# Mutating a minibinder against a bacterial phosphatase

The target was a bacterial protein of the dual specificity protein phosphatase family.

Target sequence: MMKPQIYRIKDIGPGLLSVMAKPVAGEWLDEDFRFYKDSGISLIVSLLEDMEAFELGLQGEKEIAERHGIAFLSFPVADRGLPESFFGFKAFVSSLHHQIKGGAHAAVHCRAGIGRSGLTAAAVLLHEGFTPEDAFALISEVRRCPVPDTDEQRRWLIENRRDLFEREKISKF

Starting binder sequence: QEEEEDDEEEIFEFNIKDDDGNDVSILVVILIFGDRVVIAIVVNVFKENGVSTKFTPFEFDLRRRR

This is the structural model for those sequences.
Amino acid sequence: MMKPQIYRIKDIGPGLLSVMAKPVAGEWLDEDFRFYKDSGISLIVSLLEDMEAFELGLQGEKEIAERHGIAFLSFPVADRGLPESFFGFKAFVSSLHHQIKGGAHAAVHCRAGIGRSGLTAAAVLLHEGFTPEDAFALISEVRRCPVPDTDEQRRWLIENRRDLFEREKISKF
Amino acid sequence: QEEEEDDEEEIFEFNIKDDDGNDVSILVVILIFGDRVVIAIVVNVFKENGVSTKFTPFEFDLRRRR
């Protein structure tokens, strides 16, 4: 039985941000989730769309995770795509960063843990002061492959960095 | 400590009990970004035999309501 690969990206306060490939569906799925729990994962984020998860045999993933005491959040993003709602994504990432900073070990997955997961993990790292370029470089180094999957995903985070973080602080007067 | 850019984000965390006595963690994220407001709620319910989690975003475009 092969052990699942959990790619530890960065400690954030007492918590940890990781990425991984999707769980392998089949007879060992429950044992893989026990391994996730024993490895310290407290939160799984799936970026799979519902039909994609069904086709991959993962329509029950939330229930399996929760049965093992692992919180489960879904934020569907089309394969090789971008979040449909920019501000929905921003709010989700802010909530994710806050949970990690509070001590969660969050593992983010899509299909391969490279494209959509790389984009999402990089967005979390922006809250830690990374540039998009440095965030993708760190994730690529840990994952040992280019991250994210597509130039569109990479450019999207770079081009929206200002809208994500560039706000005038007016309240000081 | 890293310097944060402030885009008018507020985060509120509440720890309560539900009617069954389970511990409940509620995280509320409020983003104000120009004429847009996003309120996102994450609820974690810690049960004897697991956890239940839900993320619910609400988006408002104030420009479209003028």
């Amino acid at each position: 039985m092969m052990k699942p690969q959990i790619y530890r990206i960065k400690d954030i306060g007492p918590g940890l941000l990781s990425v991984m490939a999707k769980p392998v569906a089949g007879e060992w799925l429950d044992e893989d989730f026990r391994f996730y729990k024993d490895s310290g994962i407290s939160l799984i984020v799936s970026l799979l769309e519902d039909m994609e998860a069904f086709e991959l045999g993962l329509q029950g993933e939330k229930e399996i995770a929760e049965r093992h005491g692992i919180a489960f959040l879904s934020f569907p993003v089309a394969d090789r795509g971008l979040p449909e709602s920019f501000f929905g994504f921003k709010a989700f990432v802010s909530s994710l960063h806050h949970q990690i900073k509070g001590g969660a070990h969050a593992a983010v997955h899509c299909r391969a843990g490279i494209g959509r997961s790389g984009l999402t993990a990089a967005a979390v790292l922006l809250h830690e002061g990374f540039t998009p370029e440095d965030a993708f470089a760190l994730i690529s180094e840990v994952r040992r492959c280019p991250v994210p999957d597509t130039d569109e995903q990479r450019r999207w985070l770079i081009e929206n960095r200002r809208d994500l973080f560039e706000r005038e602080k007016i309240s000081k007067f | 400590q890293e310097e944060e850019e402030d885009d008018e984000e507020e985060i509120f965390e509440f720890n309560i009990k539900d009617d069954d006595g389970n511990d409940v963690s509620i995280l509320v994220v409020i983003l104000i970004f120009g004429d847009r407001v996003v309120i996102a709620i994450v609820v974690n319910v810690f049960k004897e035999n697991g956890v239940s989690t839900k993320f619910t975003p609400f988006e408002f475009d104030l420009r479209r309501r003028r």

All structures and outcomes here are predictions from a structural model, plausible but never measured.

1. The first variant changed the binder's E to L at position 5 and G to M at 34, loop sites without steady target contacts. Predicted affinity turned out about the same, so the starting design remained the parent, the base for further mutations. Neither new side chain engaged the target, which probably explains why little changed.

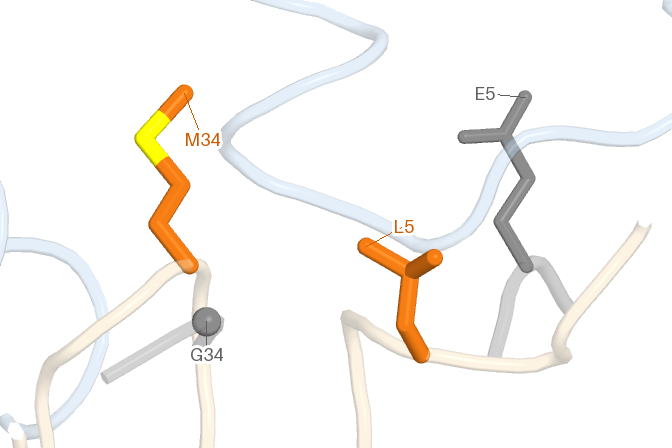
E to L at 5 and G to M at 34, with the old binder overlaid on the new pose, old side chains gray, new ones orange, and no target residues (blue elsewhere) near enough to draw. Throughout, dashed lines are the polar contacts of just the one model drawn; the text goes by what most predictions agree on, which may be fewer bonds.

2. Next came E to N at position 2, N to Q at 49 and T to Y at 53. E2 was free of the target, and N49 grazed its E66 and R67. T53 lay against target F72 and L73, its backbone hydrogen-bonded to K62 and E66. The set was predicted to be strongly unfavorable for binding. No reliable complex emerged; tyrosine may be too bulky at 53.

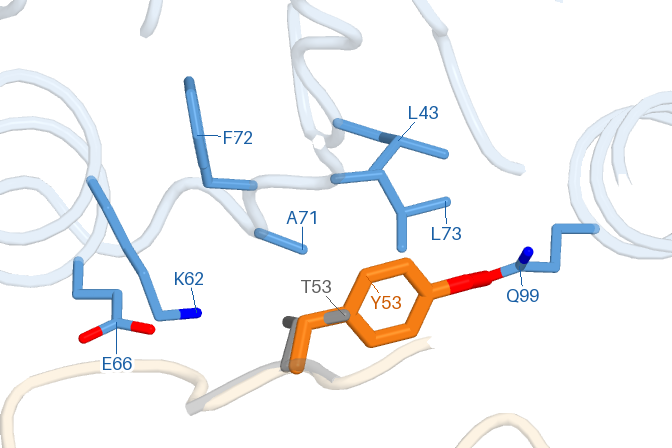
T to Y at 53, with target K62, E66, F72 and L73.

3. This variant combined D to R at position 7, which touched target R167, with T to W at 53, beside target F72 and L73. Versus the parent, it was expected to be a much weaker binder. Its placement was again uncertain. A second large ring at 53 suggests crowding, though arginine might also have repelled target R167.

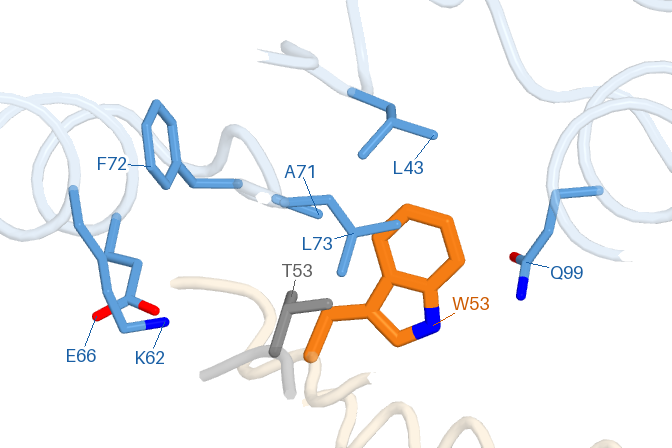
T to W at 53, with target K62, E66, F72 and L73.

4. The mutations were E to A at position 9, V to N at 51 and E to D at 59. E9 had hydrogen-bonded to target S94, and E59 to target S85 and G88, while V51 nestled against target E66, G69, I70 and A71. The computed effect on binding was very unfavorable. With no dependable structure, lost hydrogen bonds and a polar residue in valine's niche both remained possible causes.

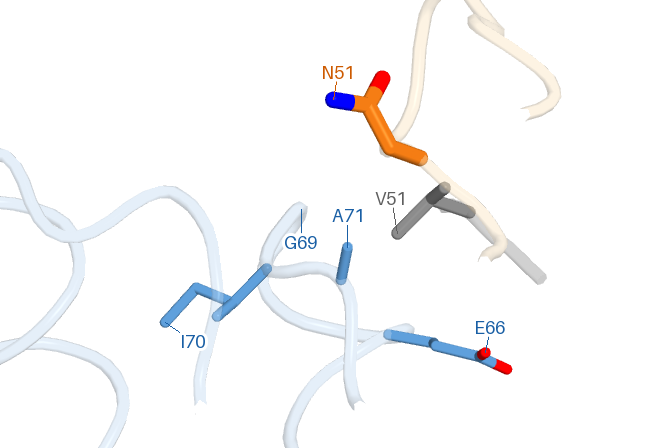
V to N at 51, with target E66, G69, I70 and A71.

5. F to V at position 33 accompanied A to W at 40. F33 had rested on target F87 and D163, and A40 just reached target A91. The complex was predicted to form less readily. The binder could not be placed with confidence; perhaps tryptophan overfilled its space, or valine covered too little of target F87.

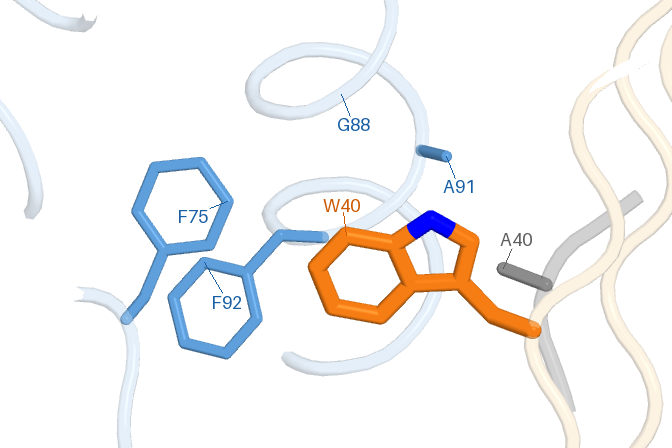
A to W at 40, with target F75, G88, A91 and F92.

6. Two loop residues changed: D to I at position 7, previously against target R167, and N to D at 49, at the fringe of target E66 and R67. The mutant was expected to bind far more avidly and became the parent. I7 settled on target F86, F87, K90 and D163, while D49 stayed peripheral. A hydrophobic side chain finding an aromatic patch is the likeliest explanation, although neither mutation was tested alone.

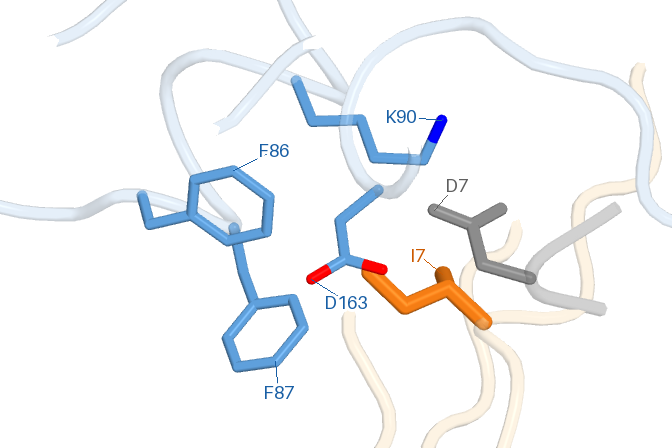
D to I at 7, with the old binder overlaid on the new pose, beside target F86, F87, K90 and D163.

7. The variant carried D to E at position 6, E to V at 9 and R to Q at 36, whose old residues met target E168, S94 and F87, respectively. Modelled affinity came out lower. E6 lost its contact, while Q36 kept its own. V9 touched target E168 and paired backbones with K169, but lacked the hydrogen bond to S94, a plausible cost.

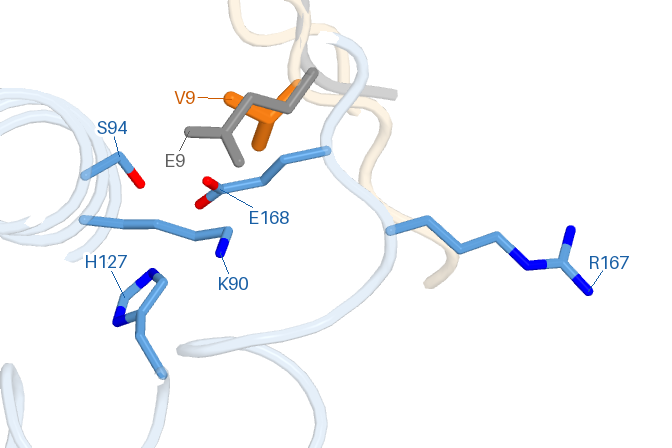
E to V at 9, with target K90, S94, R167 and E168.

8. In the first strand, E to D at position 8 joined I to V at 11. E8 had no steady partner, and I11 leaned on target H98. The pair was computed to be unfavorable for binding. D8 remained unengaged and V11 still met H98, so the contacts offer no clear explanation.

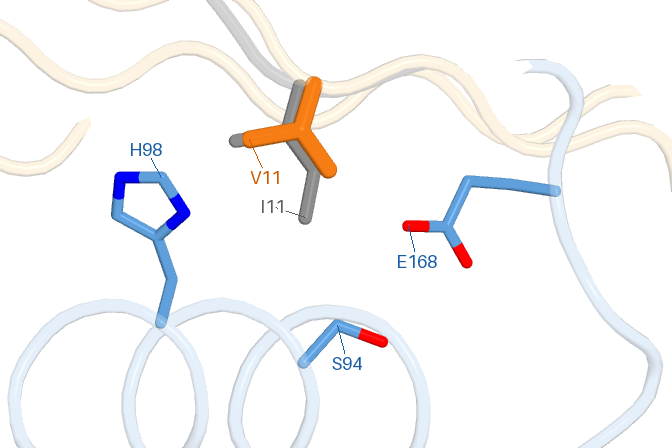
I to V at 11, with target S94, H98 and E168.

9. Next were E to G at position 13 and L to Q at 31. E13 had hydrogen-bonded to target H98, and L31 covered target F87, K90 and A91. The prediction made this a weaker binder than the parent. G13 lost contact, Q31 hydrogen-bonded to the backbone of target F87, and binder D6 neared the like-charged target E166. Glycine may have loosened its strand, and glutamine may suit this largely nonpolar patch poorly.

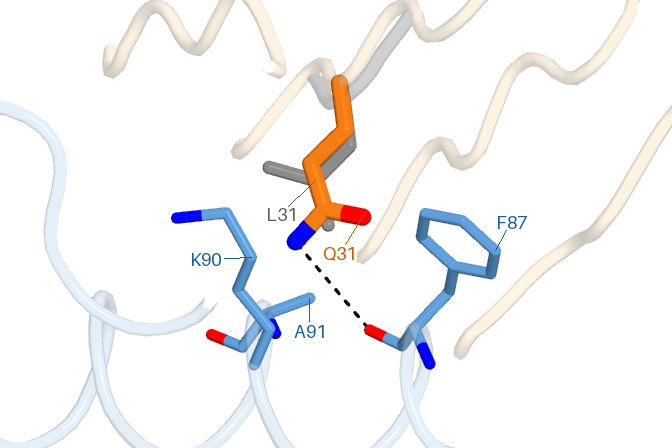
L to Q at 31, with target F87, K90 and A91.

10. E to D at both positions 8 and 9 shortened two glutamates, of which only E9 had a steady partner, target S94. The predicted effect on binding was heavily unfavorable. D8 stayed free, D9 traded S94 for a salt bridge with target K90, and binder I7 lost its contact with that lysine. Charge was conserved, so reach may matter, as may aspartate's poorer fit in strands.

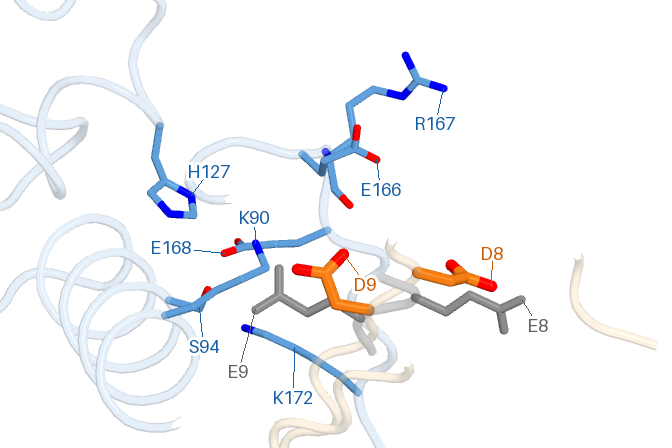
E to D at 8 and 9, with target K90, S94, R167 and E168.

11. This variant combined D to E at position 6, E to F at 10 and L to V at 31. D6 had touched target E168, E10 nothing steadily, and L31 target F87, K90 and A91. The complex was expected to form about as readily, and the parent stayed. E6 and F10 made no lasting contacts. V31 lost F87 but kept K90 and A91, suggesting that a smaller hydrophobic residue was tolerable.

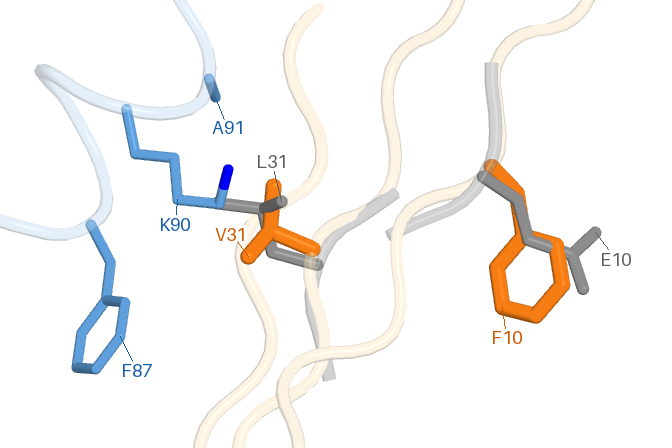
L to V at 31 and E to F at 10, with target F87, K90 and A91.

12. A to L at position 40 came with F to M at 55. A40 had only brushed target A91, while F55 lay against target F75 and F92. The mutant was predicted to bind more tightly and became the parent. L40 reached target A91 and F92, M55 met L73 and F92, and binder E9 gained a salt bridge to target R167. Leucine probably filled spare room, with flexible methionine fitting alongside, but their contributions were not separated.

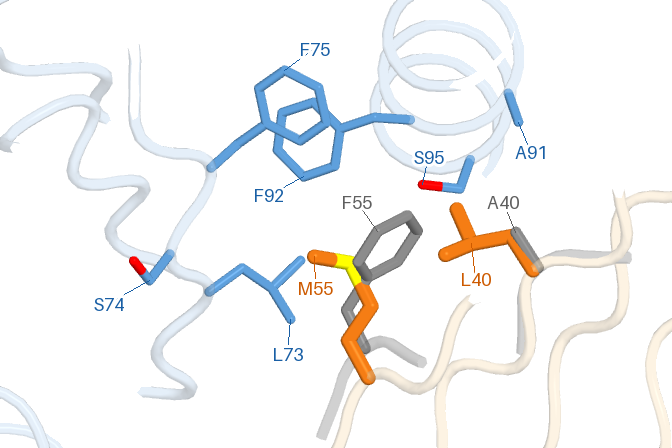
A to L at 40 and F to M at 55, with target L73, F75, A91 and F92.

13. The mutations were E to K at position 5, E to D at 9 and R to A at 36. In this parent, E5 formed a salt bridge with target K172, E9 bonded to target K90, R167 and S94, and R36 touched target F87. Computed affinity turned out much lower. K5 paired with target D163, but D9 held only R167 and A36 touched nothing steadily. The new salt bridge apparently could not offset those losses.

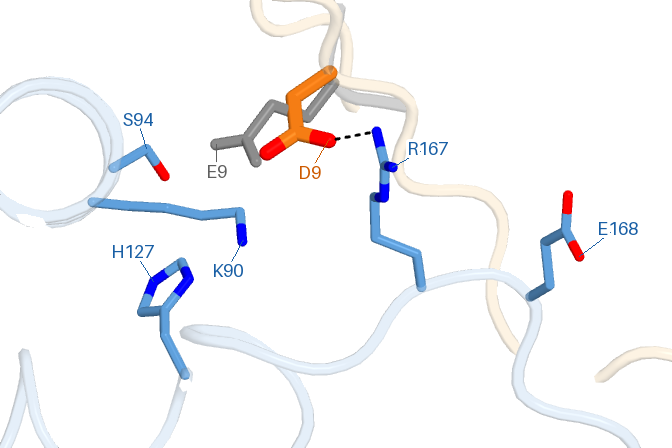
E to D at 9, with target K90, S94, R167 and E168.

14. E to F at position 10 and L to V at 31 returned, now with F to H at 33. E10 had no steady contact, L31 covered target F87, K90 and A91, and F33 touched F87. The trio was predicted to favor binding and was carried forward. F10 lay against target K169, while V31 and H33 kept their predecessors' partners and binder E9 lost its bridge to target R167. The new packing may have helped, but the first two mutations were part of neutral variant 11, so histidine or the changed background could also matter.

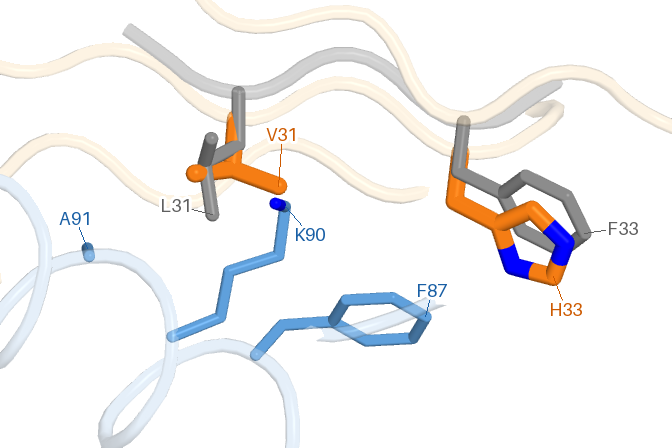
L to V at 31 and F to H at 33, with target F87, K90 and A91.

15. Next came L to Q at position 27 and S to A at 52. L27 had spanned target S95, H98 and Q99, while S52 skimmed target E66. Against the parent, this was modelled as a far weaker binder. Q27 hydrogen-bonded to S95 but lost Q99, and A52 stayed marginal. Binder T53 gained hydrogen bonds but stopped packing against target F72, and E9 lost its salt bridge to target K90. Added polar bonds seemingly did not replace hydrophobic fit.

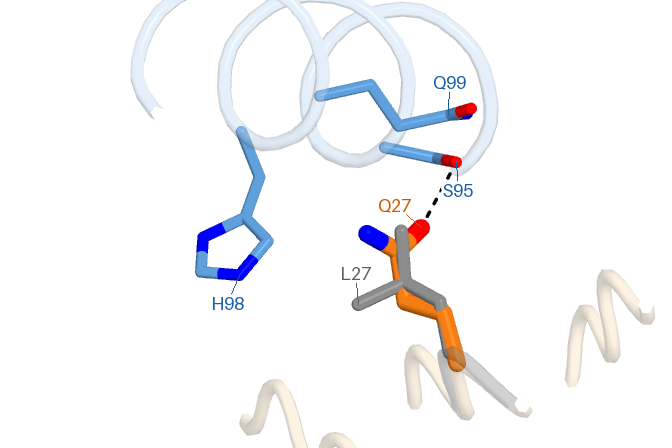
L to Q at 27, with target S95, H98 and Q99.

16. This variant paired E to K at position 9 with M to S at 55. E9 had bonded to target K90, S94 and the K169 backbone, and M55 sat on target L73 and F92. The expected effect on binding was sharply unfavorable. K9 retained only S94, and S55 scarcely reached L73. Reversing the charge beside target K90 and shrinking a hydrophobic contact could both have contributed.

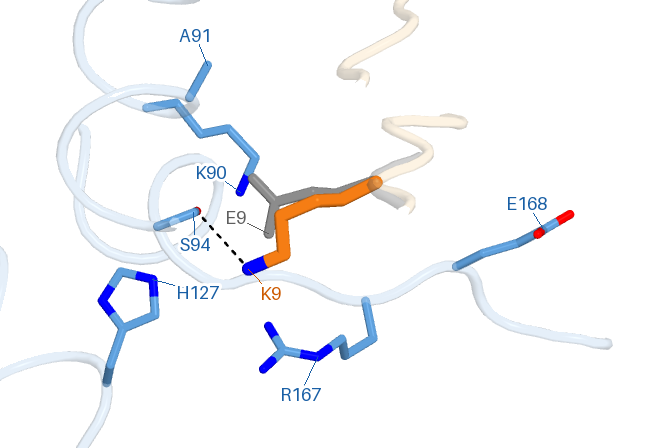
E to K at 9, with target K90, S94, R167 and E168.

17. E to V at position 9 accompanied L to A at 40. E9 had engaged target K90, S94 and K169, and L40 target A91 and F92. The complex was predicted to form much less readily. Both replacements made only glancing contacts, and binder V31 slipped off target F87. These losses probably outweighed a new salt bridge between binder D6 and target R167.

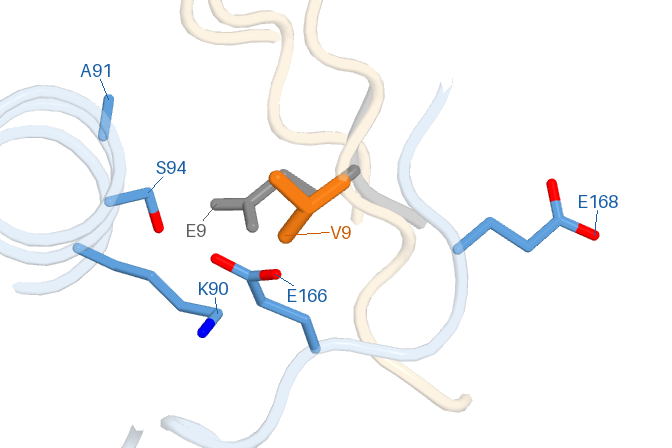
E to V at 9, with target K90, A91, S94 and E168.

The best design was variant 14, with a confidently modelled interface and far better predicted binding than the start. It carried D to I at position 7, E to F at 10, L to V at 31, F to H at 33, A to L at 40, N to D at 49 and F to M at 55.

Final binder sequence: QEEEEDIEEFIFEFNIKDDDGNDVSILVVIVIHGDRVVILIVVNVFKEDGVSTKMTPFEFDLRRRR

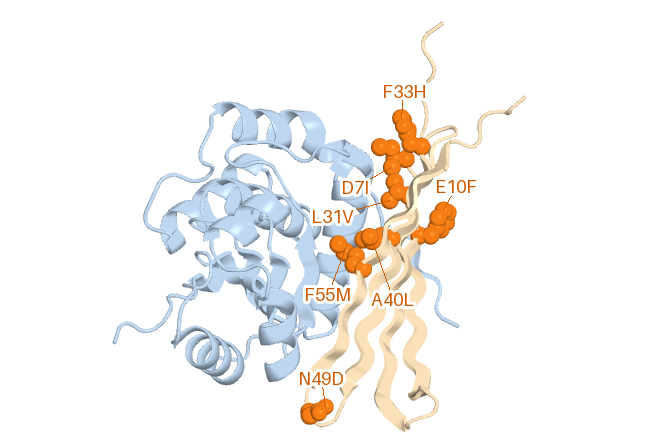
The final complex, with the target pale blue, the binder pale orange and side chains that differ from the start as orange spheres.

For this target, the predictions favor medium-sized hydrophobic side chains on the binder: I7 and V31 against target F87 and K90, L40 and M55 around target F92, and L27 along target S95, H98 and Q99. Binder H33, R36 and V38 add cover over F87. Backbone hydrogen bonds hold both edges, joining binder positions 9 and 11 to the target strand at K169 and S171, and compact V51 and T53 to the target helix bearing K62 and E66.

Among polar residues, the predictions favor glutamate at binder position 9, long enough to reach both target K90 and S94, and at 13, beside target H98 and K172. They argue against replacing E9, putting large rings at 40 or 53, shrinking 40 or 55, or placing polar amides at 27, 31 or 51. Because every variant changed several residues, each of these single-position preferences remains an inference.